The problem at this site on an iron-containing alcohol dehydrogenase from Gammaproteobacteria was one of mixed chemistry. Its largely helical surface set nonpolar side chains among charged and polar ones, so a binder had to cover the former without leaving the latter short of partners. Every structure and every effect on binding described here was computed, and none was measured.

Target sequence: GYVHSMAHQLGGVYDLAHGLCNAILLAEVSHFNAKQVPERFVDIAKAMGIDTAAMTQEQAVNAALEAIDGLSAAVGTKQRLADLGVTEDKLAFMAQNALNDACSLTNPRKASLEEIVAIFKARM

The starting design, a 63-residue minibinder: MTNRQRLASVIRSIRNIRELYREAKASEYEYIEASENAIEWFLIARDKLEEMVARDEAEEAAQ

Predicted starting complex, target first:
């Protein structure tokens, strides 16, 4: 999906570690995908031990994403792409190449070029 | 929350997500993508937390 295709670009252009790029991108790409498959993210929330019984679907999805963000901060993987040397002038180039990556074919929600750029920008 | 508590929670989350995986249809790409990304991320978090817990416990033992 887009986590992998976008991480390929960060690794290729900036020599960033693939696992670090995946960790940085996961929450924002998951937020994008959750609009298409929110029931899968409710399932992930339950797997994380979040009590969803009194929550709406949107609340449960957001709780999962907030828990992931909190864990990322605690373990030091909530880094800004700009602090790792990523520059805005290459975002459109990387976004186009990510969309052309075969890994993008499995992403549950189809993104425009502009939407992929926005995901990168959200992590700058 | 202590780093050992965080580690236990991450290990439980990995186990629970793998169980969801075991029961999912192989051709359901939306399900597979979300679950695989979560597992990969939790494994990174687990490895970091194991290092942090070892460091915390070594510091406590040295007091």
């Amino acid at each position: 999906g887009y986590v992998h295709s976008m991480a390929h670009q960060l690794g290729g252009v900036y020599d960033l570690a693939h696992g670090l790029c995946n960790a940085i991108l996961l929450a924002e790409v998951s937020h994008f995908n959750a609009k298409q498959v929110p029931e899968r993210f409710v399932d992930i929330a339950k797997a994380m031990g979040i009590d969803t019984a009194a929550m709406t679907q949107e609340q449960a999805v957001n709780a999962a994403l907030e828990a992931i963000d909190g864990l990322s901060a605690a373990v030091g993987t909530k880094q800004r792409l700009a602090d790792l040397g990523v520059t805005e002038d290459k975002l459109a180039f990387m976004a186009q190449n990510a969309l052309n990556d075969a890994c993008s074919l499995t992403n549950p929600r189809k993104a425009s070029l502009e939407e992929i750029v926005a995901i990168f920008k959200a992590r700058m | 929350m202590t780093n050992r508590q965080r580690l236990a929670s991450v290990i439980r989350s990995i186990r629970n997500i793998r169980e969801l995986y075991r029961e999912a249809k192989a051709s359901e790409y939306e399900y597979i993508e979300a679950s695989e990304n979560a597992i990969e991320w939790f494994l990174i978090a687990r490895d970091k937390l194991e290092e942090m817990v070892a460091r915390d416990e070594a510091e406590e033992a040295a007091q």

The binder met the target with two helices, and each round tested one mutation on the best design so far.

The opening round changed binder Trp41 to Tyr, which was predicted to boost binding greatly. The tryptophan had sat against target Ala23, Leu26, Ile68, Leu71 and Ser72. Tyrosine kept the nonpolar contacts and hydrogen-bonded to the Ser72 side chain and the backbone of Ile68 and Ser72, while binder Ala38 settled against target Ile44. The smaller ring may have fitted this pocket more easily. Tyr41 was carried forward.

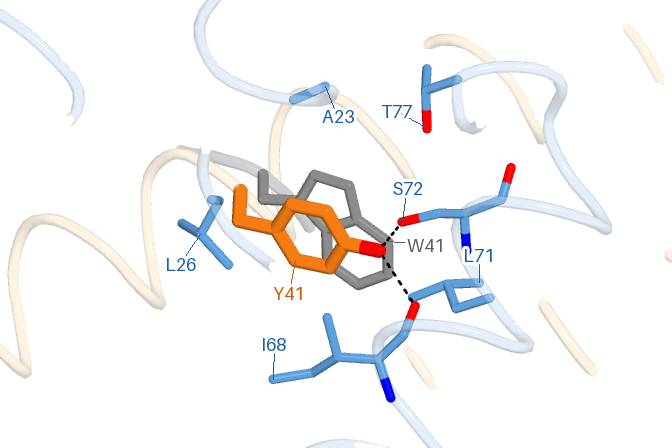
Trp41 to Tyr among target Ala23, Leu26, Ile68, Leu71 and Ser72, with the old side chain gray, the new one orange and target residues blue. Throughout, dashed lines are the polar contacts of just the one model drawn; the description keeps to bonds found in a majority of the models.

Binder Glu40 to Ile, on the second helix, gave a poorer predicted binder. Glutamate had hydrogen-bonded to target His4 and Asn22, whereas isoleucine only grazed His4, and the new Ala38 contact disappeared. Leaving these polar target groups without their partner was the likely cost.

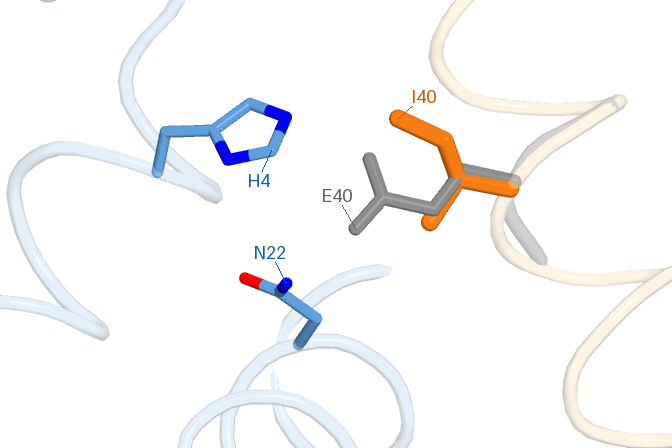
Glu40 to Ile beside target His4 and Asn22.

With binder Asn37 to Asp, the modelled interaction stayed about level, and asparagine was retained. It had only brushed target Val3, His4 and Leu26, and aspartate still brushed Val3 and Leu26. Such loose contact apparently left room for a negative charge.

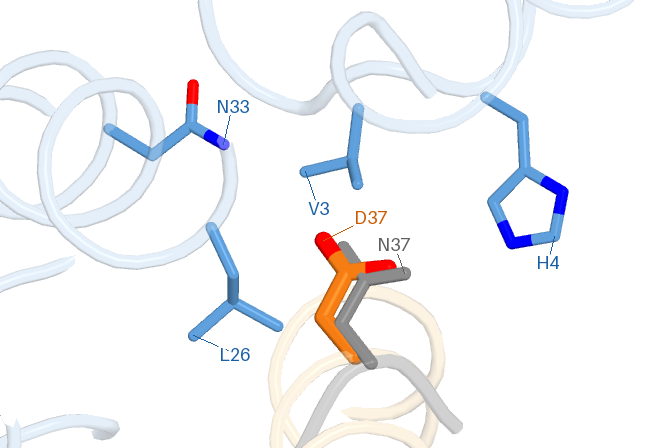
Asn37 to Asp near target Val3, His4, Leu26 and Asn33.

Binder Leu49 to Gly scored far below the best design so far. Leucine had rested on target Val75, and without it the model could not place the binder with confidence. Glycine offers no side chain for packing and tends to destabilize helices, so either effect could have contributed.

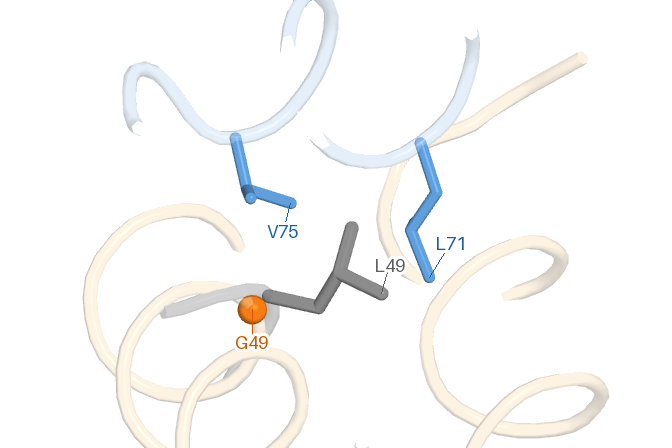
Leu49 to Gly near target Leu71 and Val75.

Changing binder Tyr41 to His left predicted binding much the same. Histidine still lay against target Leu26 and Ile68 and hydrogen-bonded to Ser72 and the Ile68 backbone, though it lost Ala23 and Leu71. Small rearrangements, including binder Ala45 reaching target Val75, may have compensated. The pocket seemed to accept another single ring, and tyrosine stayed.

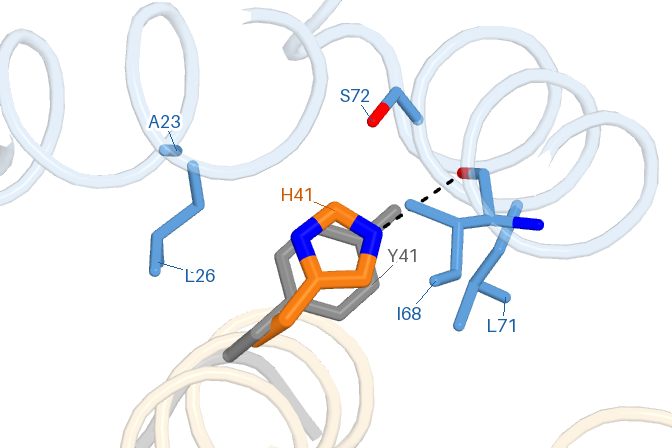
Tyr41 to His among target Ala23, Leu26, Ile68, Leu71 and Ser72.

The modelled interaction became much weaker with binder Met52 to Val. Methionine had reached target Val75 from far along the second helix, but valine made no lasting contact, and binder Glu30 also lost touch with target Val37. The short, branched side chain probably could not span the gap.

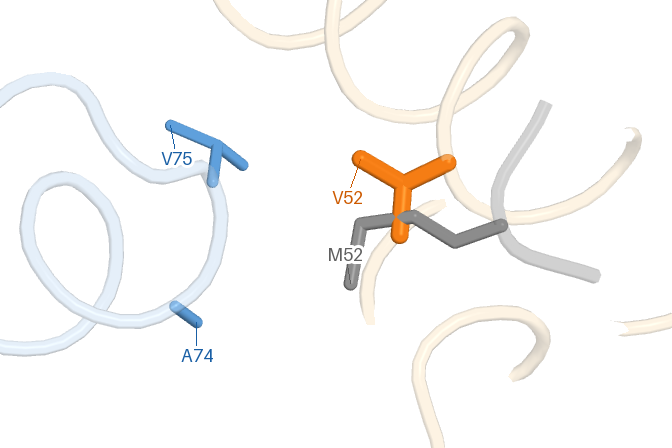
Met52 to Val near target Ala74 and Val75.

On the first helix, binder Arg12 to His made the design less likely to bind, by the model. Both side chains merely skimmed target Ala47, so the contacts did not account for the drop.

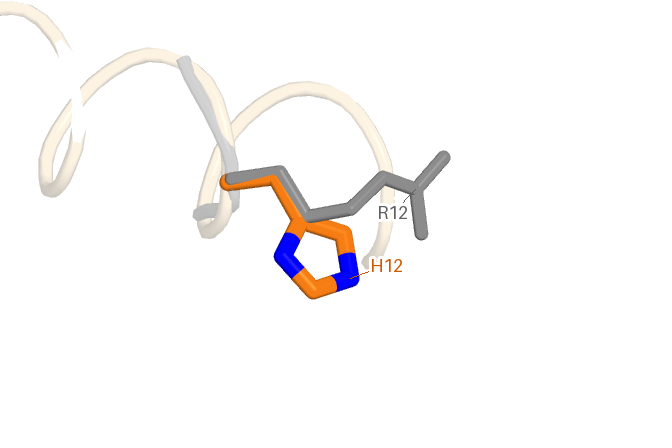
Arg12 to His, with no target residue close enough to be drawn.

Binder Lys48 to Met was predicted to diminish binding. Either residue lay across target Val75 and Thr77, so the more hydrophobic one bought no new contact. Lysine may have suited this spot because its carbon chain can pack while its charged tip stays in water.

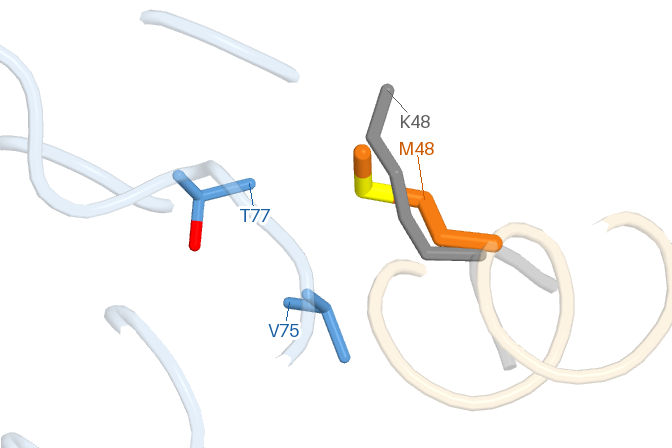
Lys48 to Met against target Val75 and Thr77.

Binder Ser35 to Thr produced a better predicted binder. Neither residue touched the target consistently, but elsewhere on the second helix Asn37 closed on target Leu26 and binder Ile44 on target Ala23, while Tyr41 left Ala23. A subtle repositioning was plausible, although similar shifts had appeared in earlier rounds without benefit. Thr35 joined the best design so far.

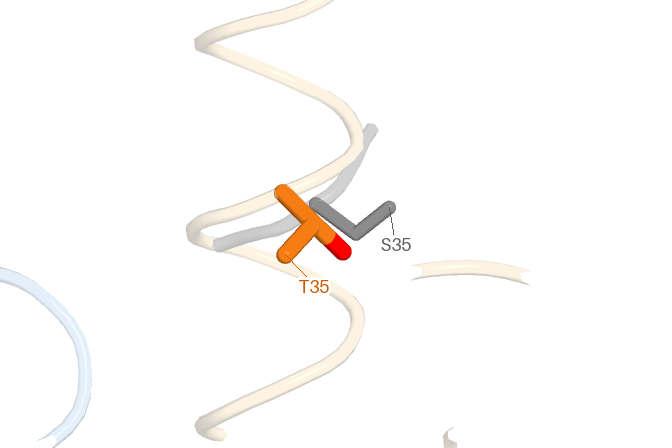
Ser35 to Thr, with no target residue near enough to show.

Binder Arg12 to Ile scored about level with that design and was not adopted. The faint contact with target Ala47 vanished at no evident cost, suggesting that arginine itself was dispensable and leaving the histidine result unexplained.

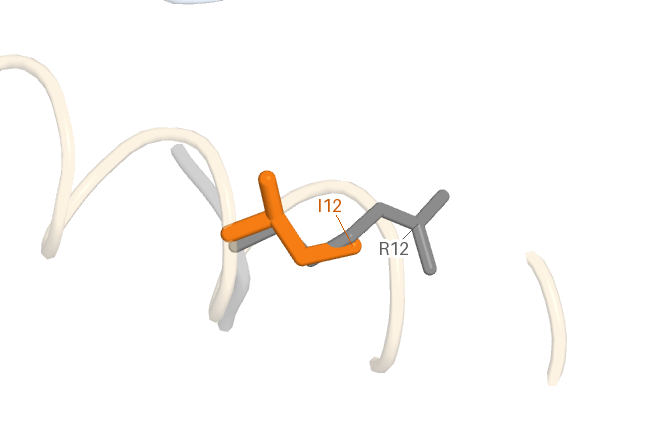
Arg12 to Ile, with no target residue within drawing range.

Binder Tyr29 to Gln was a much poorer predicted binder. Both residues leaned on target Thr106, in keeping with their place near the start of the second helix, so no lost contact explained the result. The broad aromatic ring may have covered that surface, or supported the binder's fold, better than a flexible amide.

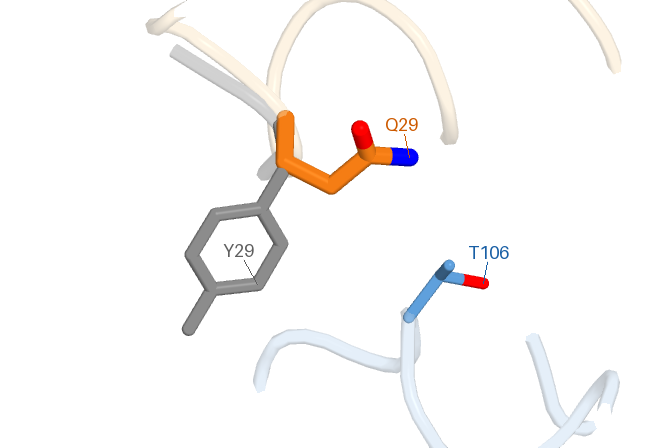
Tyr29 to Gln beside target Thr106.

By the model, binder Phe42 to Lys was far less likely to bind. Lysine still reached target Met48 and Leu71, as phenylalanine had, but it brought a charge to a nonpolar patch. The penalty for shielding that charge from water, together with the loss of the ring's packing surface, was a likely cause.

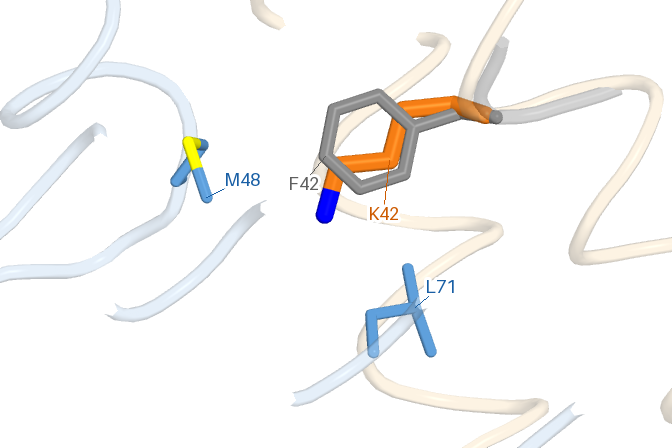
Phe42 to Lys against target Met48 and Leu71.

The modelled interaction grew stronger with binder Tyr31 to Lys. Tyrosine had lain against target Arg40 and Asp43, whereas lysine kept only Arg40 and put its positive charge close to the arginine's. Like charges normally repel, so these contacts did not explain the gain. Lys31 was carried forward.

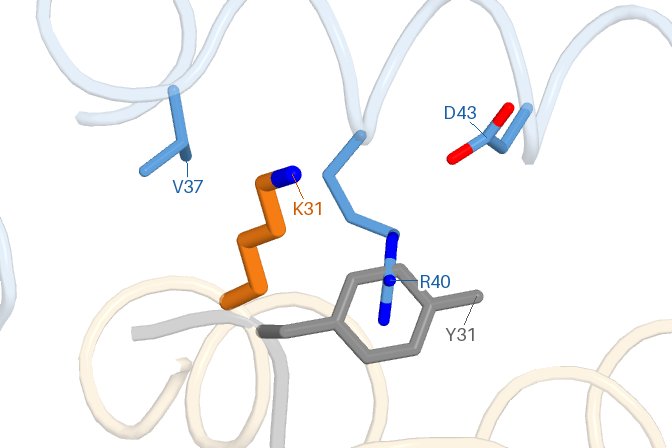
Tyr31 to Lys near target Val37, Arg40 and Asp43.

Binder Leu20 to Asn was predicted to diminish binding sharply. From the first helix, leucine had pressed against target Asp43, which asparagine scarcely reached. A hydrogen bond that binder Thr35 had by then formed with target Arg40 was also lost, and new packing elsewhere did not make up the deficit. Leucine's nonpolar bulk and preference for helices may both have mattered, even beside an acidic residue.

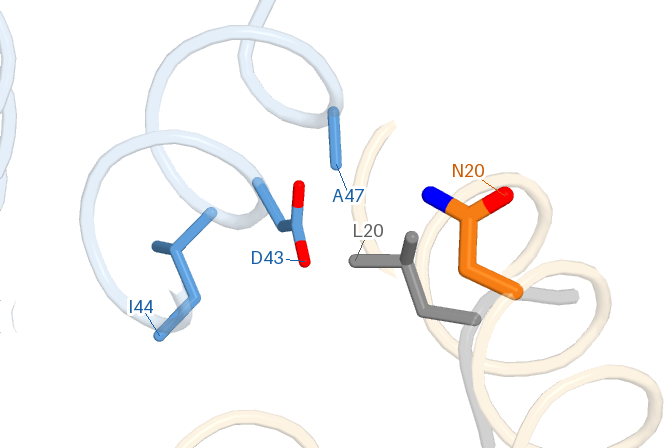
Leu20 to Asn near target Asp43, Ile44 and Ala47.

Binder Ile17 to Tyr fell far below the best design so far in predicted binding. Isoleucine had only grazed target Ile44 and Ala47, while tyrosine packed against both and against Asp43. On the other helix, however, binder Glu33 lost its hydrogen bond to target Thr106 and its contact with Pro108, and binder Ala34 left target Phe41. The larger ring may have levered that part of the binder away.

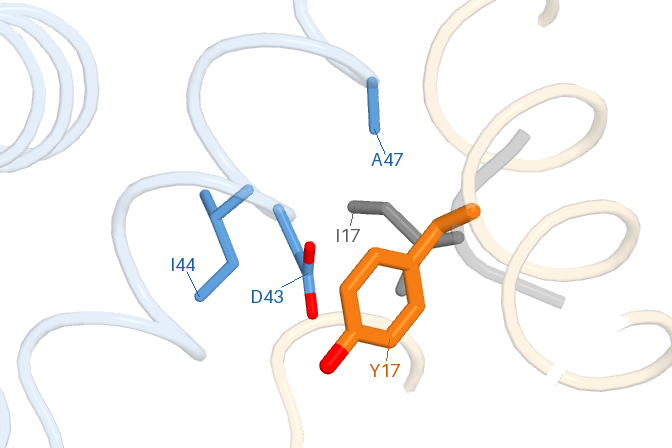
Ile17 to Tyr beside target Asp43, Ile44 and Ala47.

Binder Arg6 to Lys made no appreciable difference to predicted binding, and arginine remained. Its contact with target Ala74 dwindled to a light touch with lysine, suggesting that little depended on close packing at this end of the first helix.

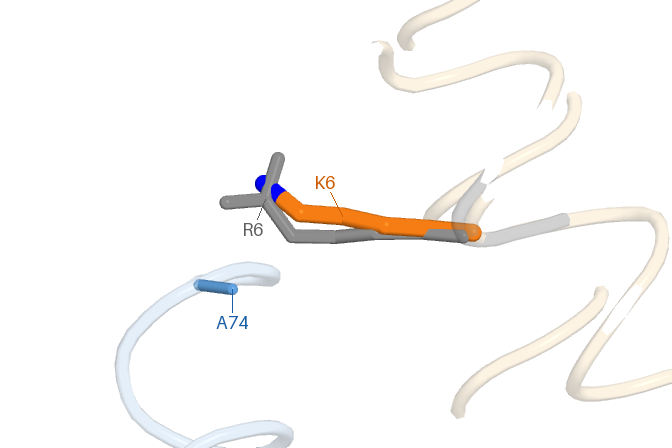
Arg6 to Lys near target Ala74.

Binder Arg18 to Lys was about as likely to bind, by the model, and was set aside. Neither residue had a persistent contact with the target, and the mutation preserved the positive charge.

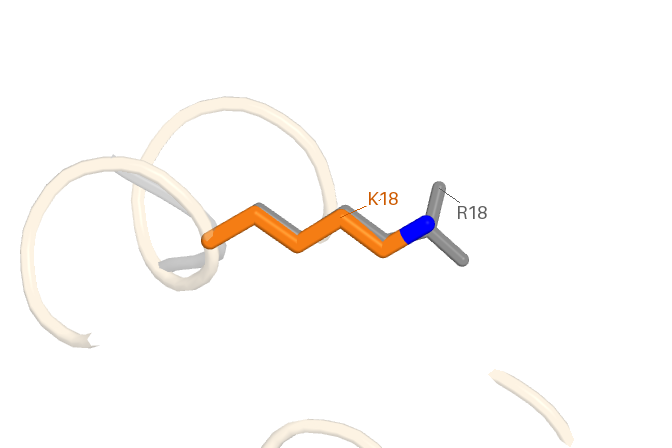
Arg18 to Lys, with no target residue close enough to appear.

Binder Tyr41 to Phe left the modelled interaction essentially unchanged, so tyrosine was kept. Phenylalanine nestled against target Leu26, Ile68, Leu71 and Ser72 without any of tyrosine's hydrogen bonds, and binder Ser13 lost contact with target Met48. Since tyrosine, histidine and phenylalanine performed alike, their advantage over tryptophan probably came from ring size more than hydrogen bonding.

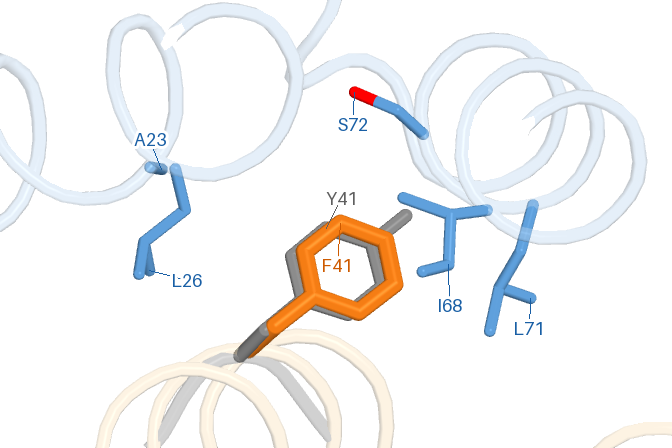
Tyr41 to Phe among target Ala23, Leu26, Ile68, Leu71 and Ser72.

The best design overall combined Trp41 to Tyr, Ser35 to Thr and Tyr31 to Lys. It was a far better predicted binder than the starting design, with a confidently modelled interface.

Its sequence: MTNRQRLASVIRSIRNIRELYREAKASEYEKIEATENAIEYFLIARDKLEEMVARDEAEEAAQ

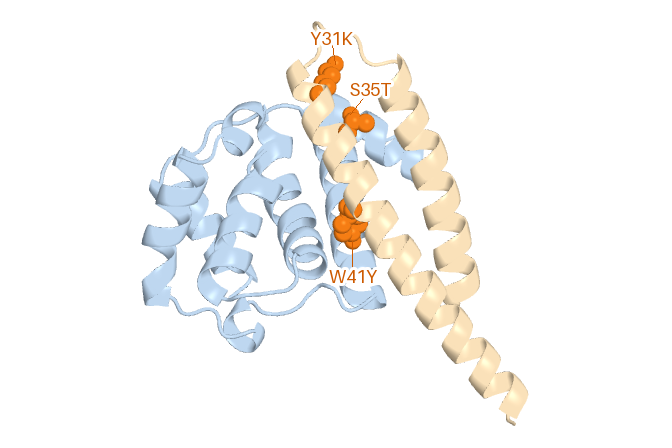
The whole final complex, with the target pale blue, the binder pale orange and the side chains that differ from the start as orange spheres.

For this target, the predictions favored a single aromatic ring at binder position 41, in the pocket formed by target Leu26, Ile68, Leu71 and Ser72. They favored substantial nonpolar side chains around it: binder Phe42 on target Met48 and Leu71, and binder Leu49 and Met52 on target Val75. Binder Leu20 and Tyr29 also resisted polar replacement. Among polar residues, the model preferred binder Glu40 as a hydrogen-bonding partner for target His4 and Asn22, and binder Lys48 over target Val75 and Thr77. Binder Thr35 and Lys31 helped for less certain reasons, while positions 6, 18 and 37 tolerated conservative mutations.

The choices to avoid, by these predictions, were bulky rings such as tryptophan at binder position 41 or tyrosine at 17, a charge at 42, shorter side chains at 49 and 52, nonpolar replacements at 40 and 48, and histidine at 12.